The target is a response regulator receiver domain-containing protein from Chitinophaga.

Target sequence: MTRKILITESEVDIKLLLSSLLKKHYQISFVNDAKLLLEGAFEKPDLFILNSQLPDHNILEVCRRLKSDINTKEIPILIISASEDIDSLMEACPGDDFIRKPFSGSELLAKVHSAINTNITSK

Starting nanobody (VHH) binder, numbered sequentially along its chain: QVQLVESGGGLVQAGDSLRLACAASGITFSKVFMGWFRQAPGKEREYIARIGRSGKYPYYADSVKGRYTISRDNAKNTAYLQMNSLKPEDTANYYCAARRNGGNGRRPEYYDYWGQGTQVTVSS

Predicted structure:
């Protein structure tokens, strides 16, 4: 069964890059507005990939909401962030893992694989 | 080489408090995030708490929120878990763990280093 990834990103070039890297292995969907995440208006994914700079919303608020909701709190959250902000996000944000921009395709794929494909029996 | 060594476990009665410590060596302690997990016989390892590198950002599992406090002392390379109002359900082997990458890290697979565990047994 194809695992599903829900991605917040608004920059066209970054969306194209993420699509080219991920769509061979995963079903991906993009959400440009974090409001849909806060409202629960999405199909439940196997992984959230969130840009730390979401339009109109604070990434900490989004992550806290997702981690407090019984329907989503067990779903891993991978945060993509610029170098200057990532250390403070790592301290404060309840996301599960972080990737620093700029990143390589192999770094992204490894972190996505680790987040989605962790299996108690096959670790 | 990195070592994490838990201490402070033991046999206590329901309602008691207990303080666990996790002494770290072979690593730059101020650069790692610390977590505590527990495992009862026949069950999966359960996330308990995590604290950031600065000591300012604790996170807790719902099962222990309000009763447990995680802290750290970077000058002593030690993390702590204060457990209050203990219940028989808290009986388990308690493990500390460390990771270099941040976040709430609630799954064991996110942690790079593990202690051997310290047993806590809570009798009624």
């Amino acid at each position: 069964m194809t695992r599903k990834i829900l991605i917040t990103e608004s920059e066209v070039d970054i969306k194209l890059l993420l699509s080219s890297l991920l769509k061979k292995h995963y079903q991906i969907s993009f959400v440009n507005d974090a409001k849909l995440l806060l409202e629960g208006a999405f199909e439940k994914p196997d992984l959230f990939i969130l840009n730390s700079q979401l339009p109109d919303h604070n990434i900490l608020e989004v992550c806290r909401r997702l981690k407090s909701d019984i329907n989503t709190k067990e779903i891993p959250i991978l945060i993509i962030s610029a170098s200057e902000d990532i250390d403070s996000l790592m301290e404060a944000c309840p996301g599960d893992d972080f990737i620093r921009k700029p990143f390589s395709g192999s770094e992204l794929l490894a972190k996505v694989h680790s987040a989605i494909n962790t299996n108690i029996t096959s670790k | 080489q990195v070592q994490l060594v838990e201490s402070g476990g033991g046999l206590v009665q329901a309602g008691d408090s207990l303080r666990l410590a996790c002494a770290a060596s072979g690593i730059t302690f101020s650069k790692v995030f610390m977590g505590w997990f527990r495992q009862a016989p026949g069950k999966e390892r359960e996330y308990i708490a995590r604290i950031g590198r600065s000591g300012k950002y604790p996170y807790y599992a719902d099962s222990v929120k309000g009763r447990y406090t995680i802290s750290r002392d970077n000058a002593k390379n030690t993390a702590y878990l204060q457990m209050n109002s203990l219940k028989p359900e808290d009986t388990a082997n308690y493990y500390c763990a460390a990771r270099r990458n941040g976040g709430n890290g609630r799954r064991p697979e996110y942690y790079d280093y593990w202690g051997q565990g310290t047993q806590v047994t809570v009798s009624s």

All structures and changes in binding come from computational predictions of each variant's interface, not from measurements.

With Arg50→Tyr in place in the binder's CDR2, predicted binding falls relative to the starting design, which serves as the reference. Arg50 donates a hydrogen bond to the backbone of target Met90, whereas the tyrosine variant cannot be placed reliably on the target. A rigid aromatic ring may fit poorly in space that a flexible arginine can occupy.

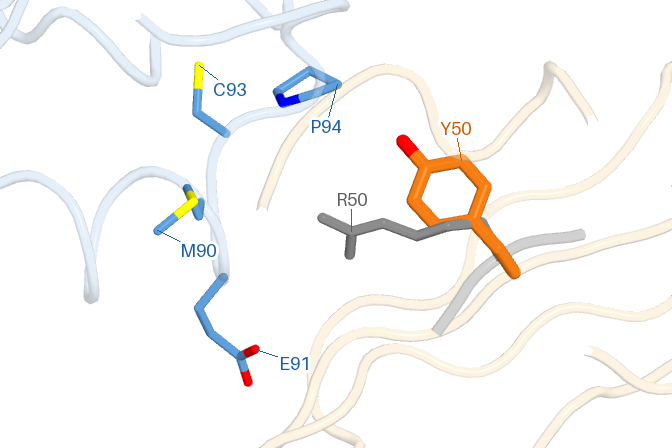
Arg50→Tyr near target Met90, Glu91, Cys93 and Pro94, with the old side chain gray, the new one orange and target residues blue. Dashes in these pictures mark polar contacts in a single prediction; the discussion ignores those that don't recur across predictions.

Predicted affinity for the CDR3 pair Arg99→Lys and Asn104→Asp is compromised. In the reference, Arg99 forms a salt bridge with target Asp97 and hydrogen-bonds to the Asp96 backbone, while Asn104 rests against target Pro94 and shares a backbone hydrogen bond with Gly95. The variant's pose is uncertain. A new carboxylate may be unwelcome beside these aspartates, and lysine offers fewer hydrogen-bonding options than arginine, but the two effects cannot be separated.

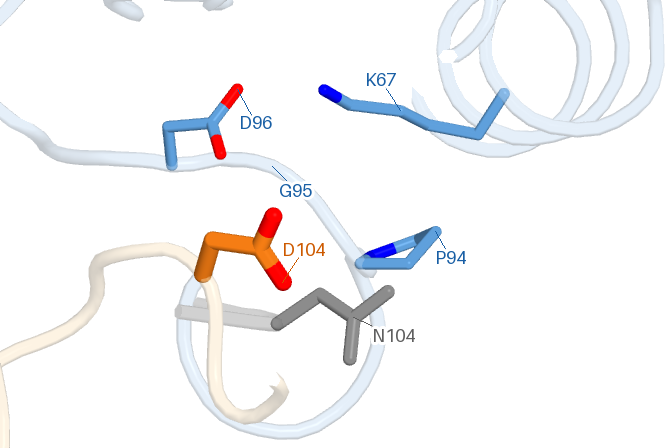
Asn104→Asp with target Lys67, Pro94, Gly95 and Asp96.

With Arg53→Lys in CDR2 and Gly102→Arg in CDR3 introduced, the binder's computed affinity drops. Arg53 forms salt bridges with target Asp87 and Glu91, and Gly102 lies lightly against target Met90 and Asp96 to Phe98. No dependable pose emerges. Lysine may bridge the two acids less well, or the new arginine may crowd CDR3.

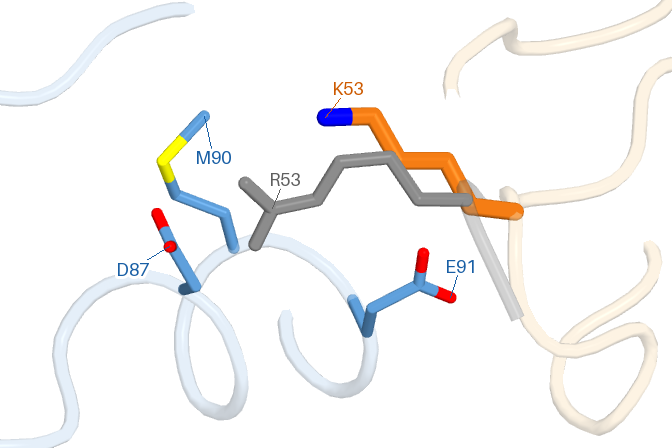
Arg53→Lys with target Asp87, Met90 and Glu91.

All told, the CDR2 variant Tyr57→Leu is predicted to bind far more weakly. The tyrosine ring lies against target Glu91 and Ala92. Branched leucine may be a poor substitute for that flat, polar-tipped side chain, although without a reliable pose the size of the loss is unexplained.

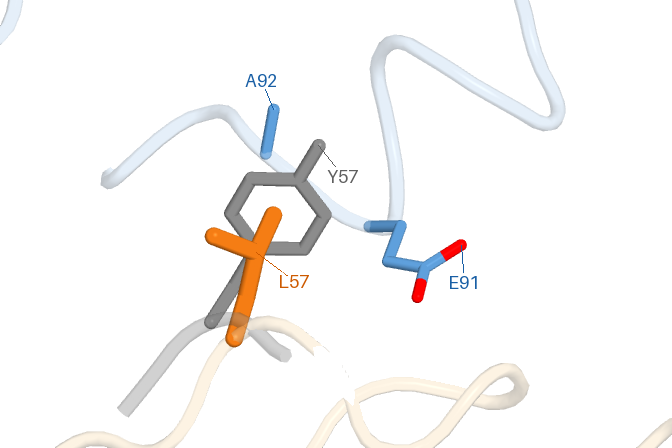
Tyr57→Leu with target Glu91 and Ala92.

Set against the reference, the CDR2 variant Gly52→Asn has much worse predicted binding. Gly52 only grazes target Glu91, the acid that the binder's Arg53 and Ser54 engage. The variant has no well-defined placement, and asparagine may be too large to sit here without disturbing those neighbors.

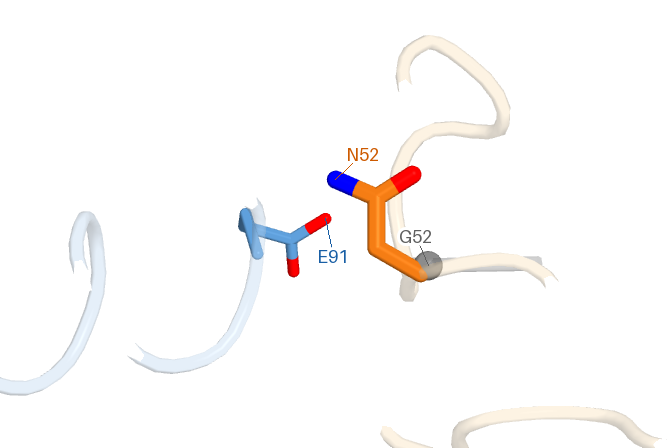
Gly52→Asn beside target Glu91, with the variant laid onto the reference pose.

In the Gly102→Val variant, the modelled interaction with the target is weakened. Glycine lets CDR3 pass close to target Met90, Asp96, Asp97 and Phe98, and with valine the binding geometry becomes uncertain. A β-branched side chain may crowd this surface or restrict the loop's backbone.

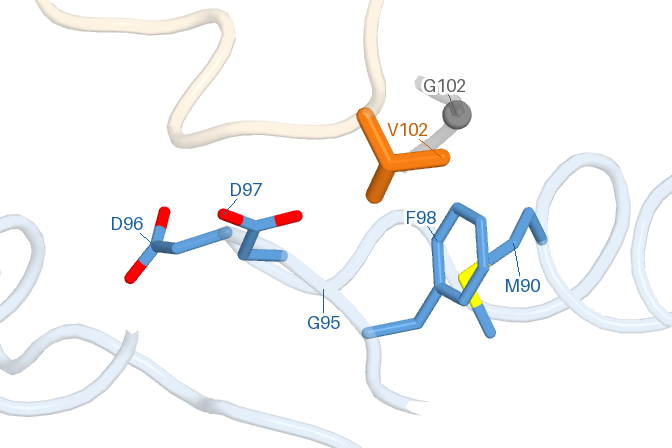
Gly102→Val with target Met90 and Gly95 to Phe98.

With Phe33→Leu in CDR1 and Arg53→Lys both in place, predicted binding declines. Phe33 covers target Met90 and Glu91, next to the salt bridges made by Arg53, and the variant yields no trustworthy contacts. Both mutations keep the general chemistry but alter shape and reach, and either could be responsible.

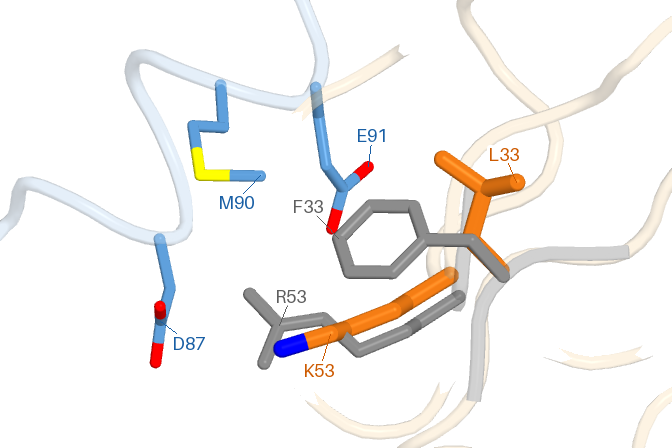
Phe33→Leu and Arg53→Lys with target Asp87, Met90 and Glu91.

For Gly103→Ile in CDR3, expected affinity is reduced. Gly103 makes a main-chain hydrogen bond with the backbone of target Met90, which requires a close approach. The variant is not placed with confidence, plausibly because a side chain obstructs that approach.

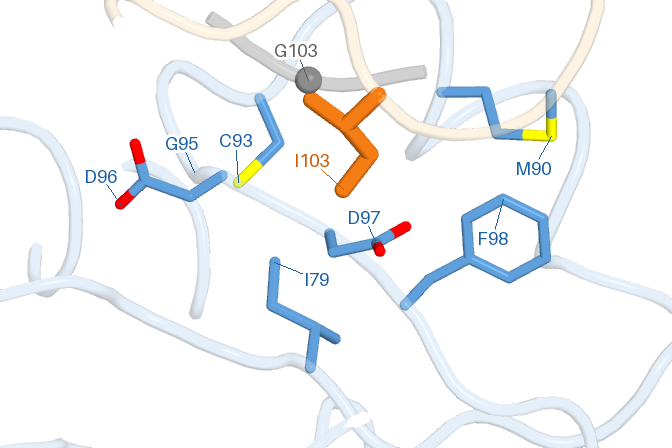
Gly103→Ile with target Ile79, Met90, Cys93 and Gly95 to Phe98.

With Gly102→Ser introduced, the computed affinity for the target falls. Glycine's light contacts around target Met90 and Asp97 give way to an uncertain pose. Since small, polar serine loses ground just as hydrophobic valine does, the position probably depends on glycine's minimal size or backbone freedom.

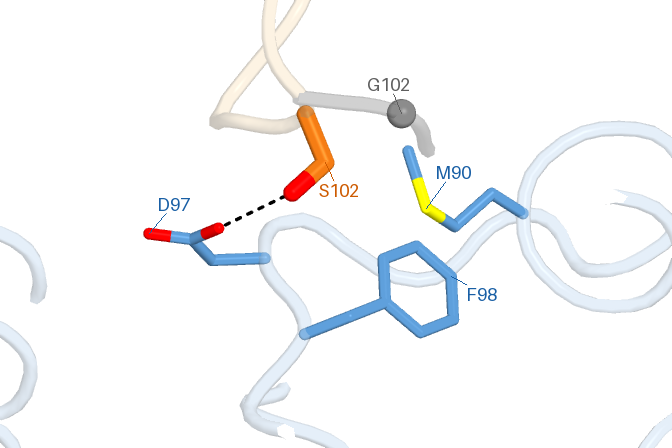
Gly102→Ser with target Met90, Asp97 and Phe98.

Overall, the CDR3 variant Arg107→Asn is predicted to bind more strongly, and it becomes the reference. Asn107 gives up arginine's hydrogen bond to the backbone of target Thr118 but still leans on that residue. Meanwhile, binder Asn104 gains hydrogen bonds to target Asp96 and the Pro94 backbone, and packs against Asp96. The shorter, neutral side chain may let CDR3 settle more closely, so that a local loss is repaid elsewhere.

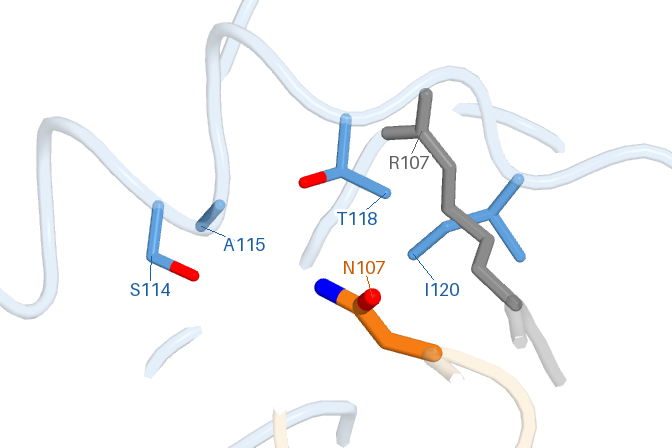
Arg107→Asn with target Ser114, Ala115, Thr118 and Ile120.

Compared with this reference, the CDR3 variant Tyr110→Ser has better predicted binding and is carried forward. Tyr110 sits against target Asp97, whereas serine makes no persistent contact with the target. The contacts do not explain the gain, though removing the ring might relieve crowding or leave the aspartate better solvated.

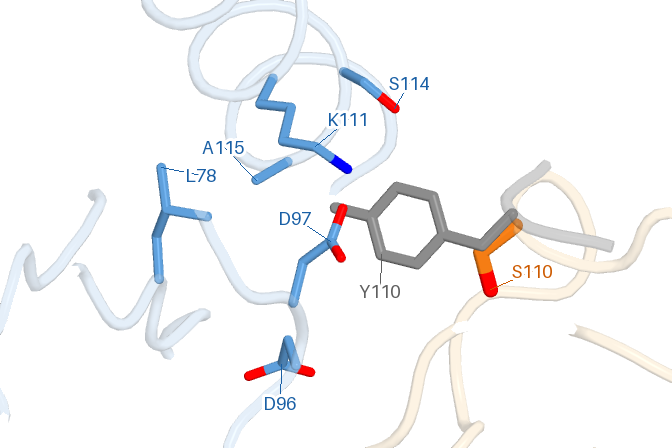
Tyr110→Ser with target Leu78, Asp96, Asp97, Lys111, Ser114 and Ala115.

In the variant combining Arg53→His and Gly102→Lys, the modelled interaction is greatly weakened, and no reliable pose is found. Histidine is shorter than arginine and mostly uncharged, so it is unlikely to keep the salt bridges to target Asp87 and Glu91. Lysine adds bulk where even serine is disfavored. The share of each mutation is unknown.

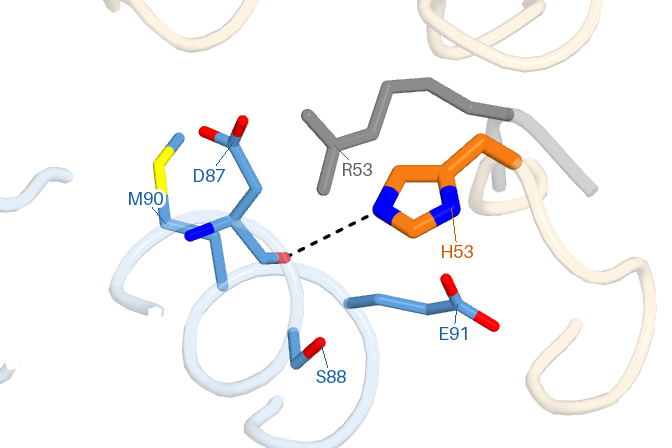
Arg53→His with target Asp87, Ser88, Met90 and Glu91.

With Gly103→Ser in place, predicted binding falls sharply. The reference has a backbone hydrogen bond from this position to target Met90, while the variant's placement is unresolved. Together with the isoleucine result, this suggests that even a small side chain disturbs the loop's shape or its approach.

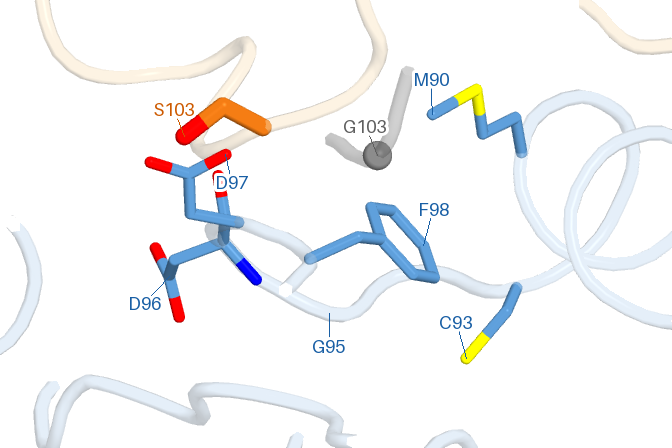
Gly103→Ser laid onto the reference pose, with target Met90, Cys93 and Gly95 to Phe98.

Predicted affinity for Tyr57→Arg is compromised. Arginine lies against target Glu91 and Ala92 just as tyrosine does, so the contacts offer no clear cause. Despite the nearby glutamate, the added positive charge forms no salt bridge.

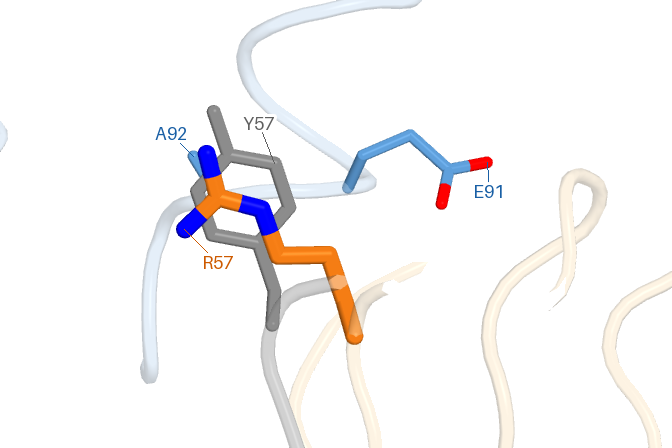
Tyr57→Arg with target Glu91 and Ala92.

With Arg50→Ala and Tyr57→Arg introduced together, computed affinity rises, and both enter the reference. Ala50 loses arginine's hydrogen bonds to the backbone of target Met90 and Glu91. Arg57 touches target Ala92 but sits near the like charge of target Arg64. Elsewhere in the binder, Ser54 regains hydrogen bonds to target Glu91, Asn101 gains packing against target Met90, and Arg53 loses its packing on Glu91. Because Tyr57→Arg alone is unfavorable, Arg50→Ala makes the difference in this background, perhaps by freeing space or reducing the positive charge gathered in CDR2.

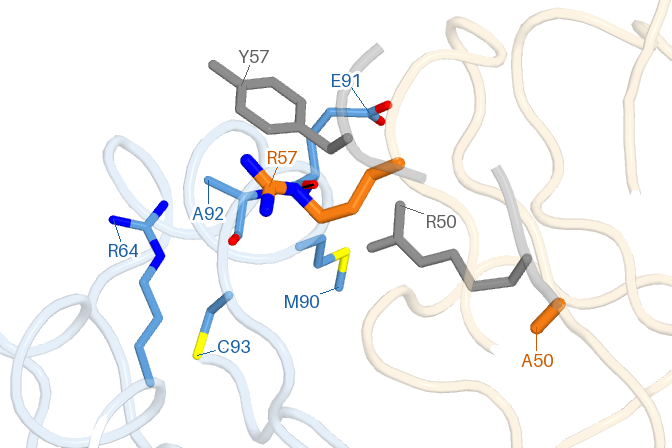
Arg50→Ala and Tyr57→Arg with target Arg64 and Met90 to Cys93.

All told, the variant carrying Phe33→Tyr and Gly103→Glu is expected to bind far more weakly. Both original residues contact target Met90, and the variant cannot be positioned with any certainty. Glutamate brings bulk and negative charge to a glycine site near target Asp96 and Asp97, which could suffice, but the tyrosine hydroxyl is not tested alone.

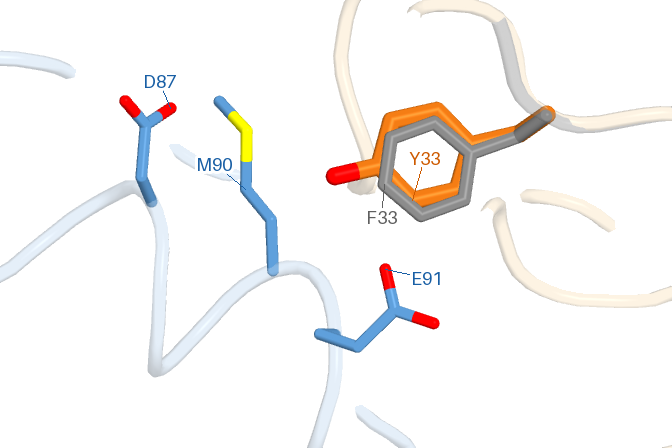
Phe33→Tyr laid onto the reference pose, with target Asp87, Met90 and Glu91.

Judged against the reference, the CDR3 variant Glu109→Asp has roughly equivalent predicted binding and is not retained. Either acid only brushes target Ser114, and aspartate also grazes target Lys123. Shortening the side chain while keeping its charge seems to matter little at such a peripheral contact.

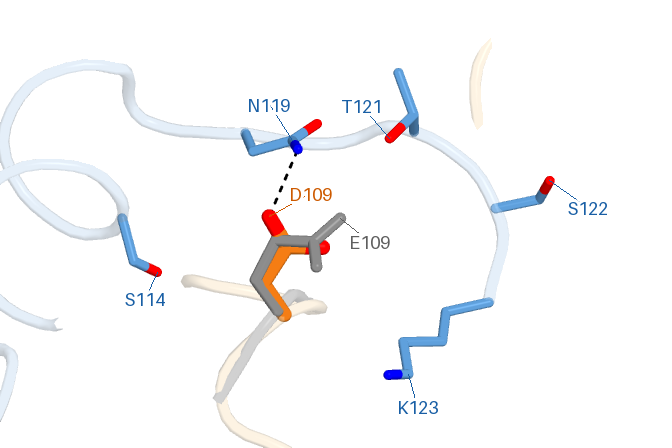
Glu109→Asp with target Ser114, Asn119 and Thr121 to Lys123.

In the variant with Gly52→Ala and Arg57→Gln, the modelled interaction is strengthened, and both mutations are kept. Ala52 packs against target Glu91, which glycine only skims, suggesting room for a methyl group though not for asparagine. Gln57 makes only faint contact with target Glu91 and Ala92 but removes the positive charge near target Arg64. Binder Tyr59 also gains a hydrogen bond to the backbone of target Cys93. Better packing and less repulsion may both help, and neither mutation can be credited alone.

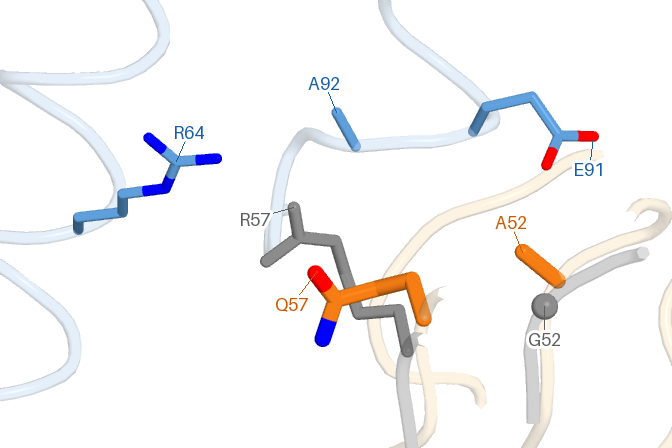
Gly52→Ala and Arg57→Gln with target Arg64, Glu91 and Ala92.

This variant is the best design overall, with a confidently modelled interface and far better predicted binding than the start. Its net mutations are Arg50→Ala, Gly52→Ala, Tyr57→Gln, Arg107→Asn and Tyr110→Ser.

Final sequence: QVQLVESGGGLVQAGDSLRLACAASGITFSKVFMGWFRQAPGKEREYIAAIARSGKQPYYADSVKGRYTISRDNAKNTAYLQMNSLKPEDTANYYCAARRNGGNGRNPESYDYWGQGTQVTVSS

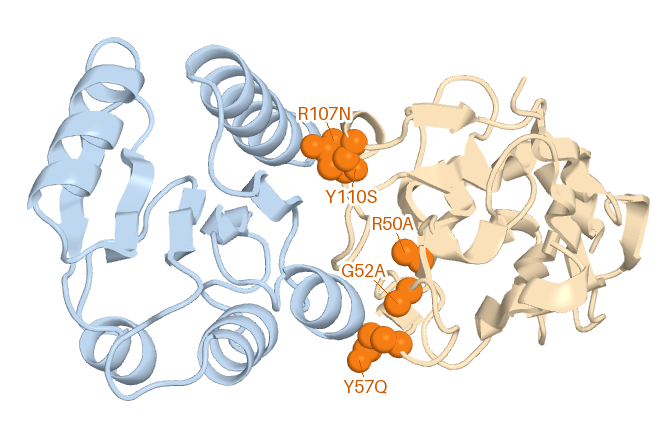
The final complex, with the target pale blue, the binder pale orange and side chains that differ from the start as orange spheres.

The predictions favor a binder that follows the target closely from Asp87 to Phe98, hydrogen-bonding extensively to its backbone. At the helical end of this stretch, the binder supplies aromatic Phe33 against Met90, cationic Arg53 between Asp87 and Glu91, and small Ala52 and Ser54 at Glu91. Along the following loop and strand, binder Tyr59 covers target Pro94, and the neutral amides of Asn104 and Asn101 bond to target Asp96 and Asp97, respectively. Binder positions 102 and 103 favor glycine. Around this core, binder Asp62 pairs with target Lys73 and Arg106 with target Glu74 and Asp96, though neither is probed by mutation, while Asn107 bonds to target Ser114 and Thr118.

Smaller, uncharged residues are favored at binder positions 107 and 110, and at 50 in the background tested, with glutamine accepted at 57 alongside Ala52. The predictions disfavor side chains at 102 or 103, tyrosine at 50, asparagine at 52, and leucine or arginine as lone changes at 57. Replacing Phe33, Arg53, Arg99 or Asn104 also appears risky, although that evidence comes only from paired mutations.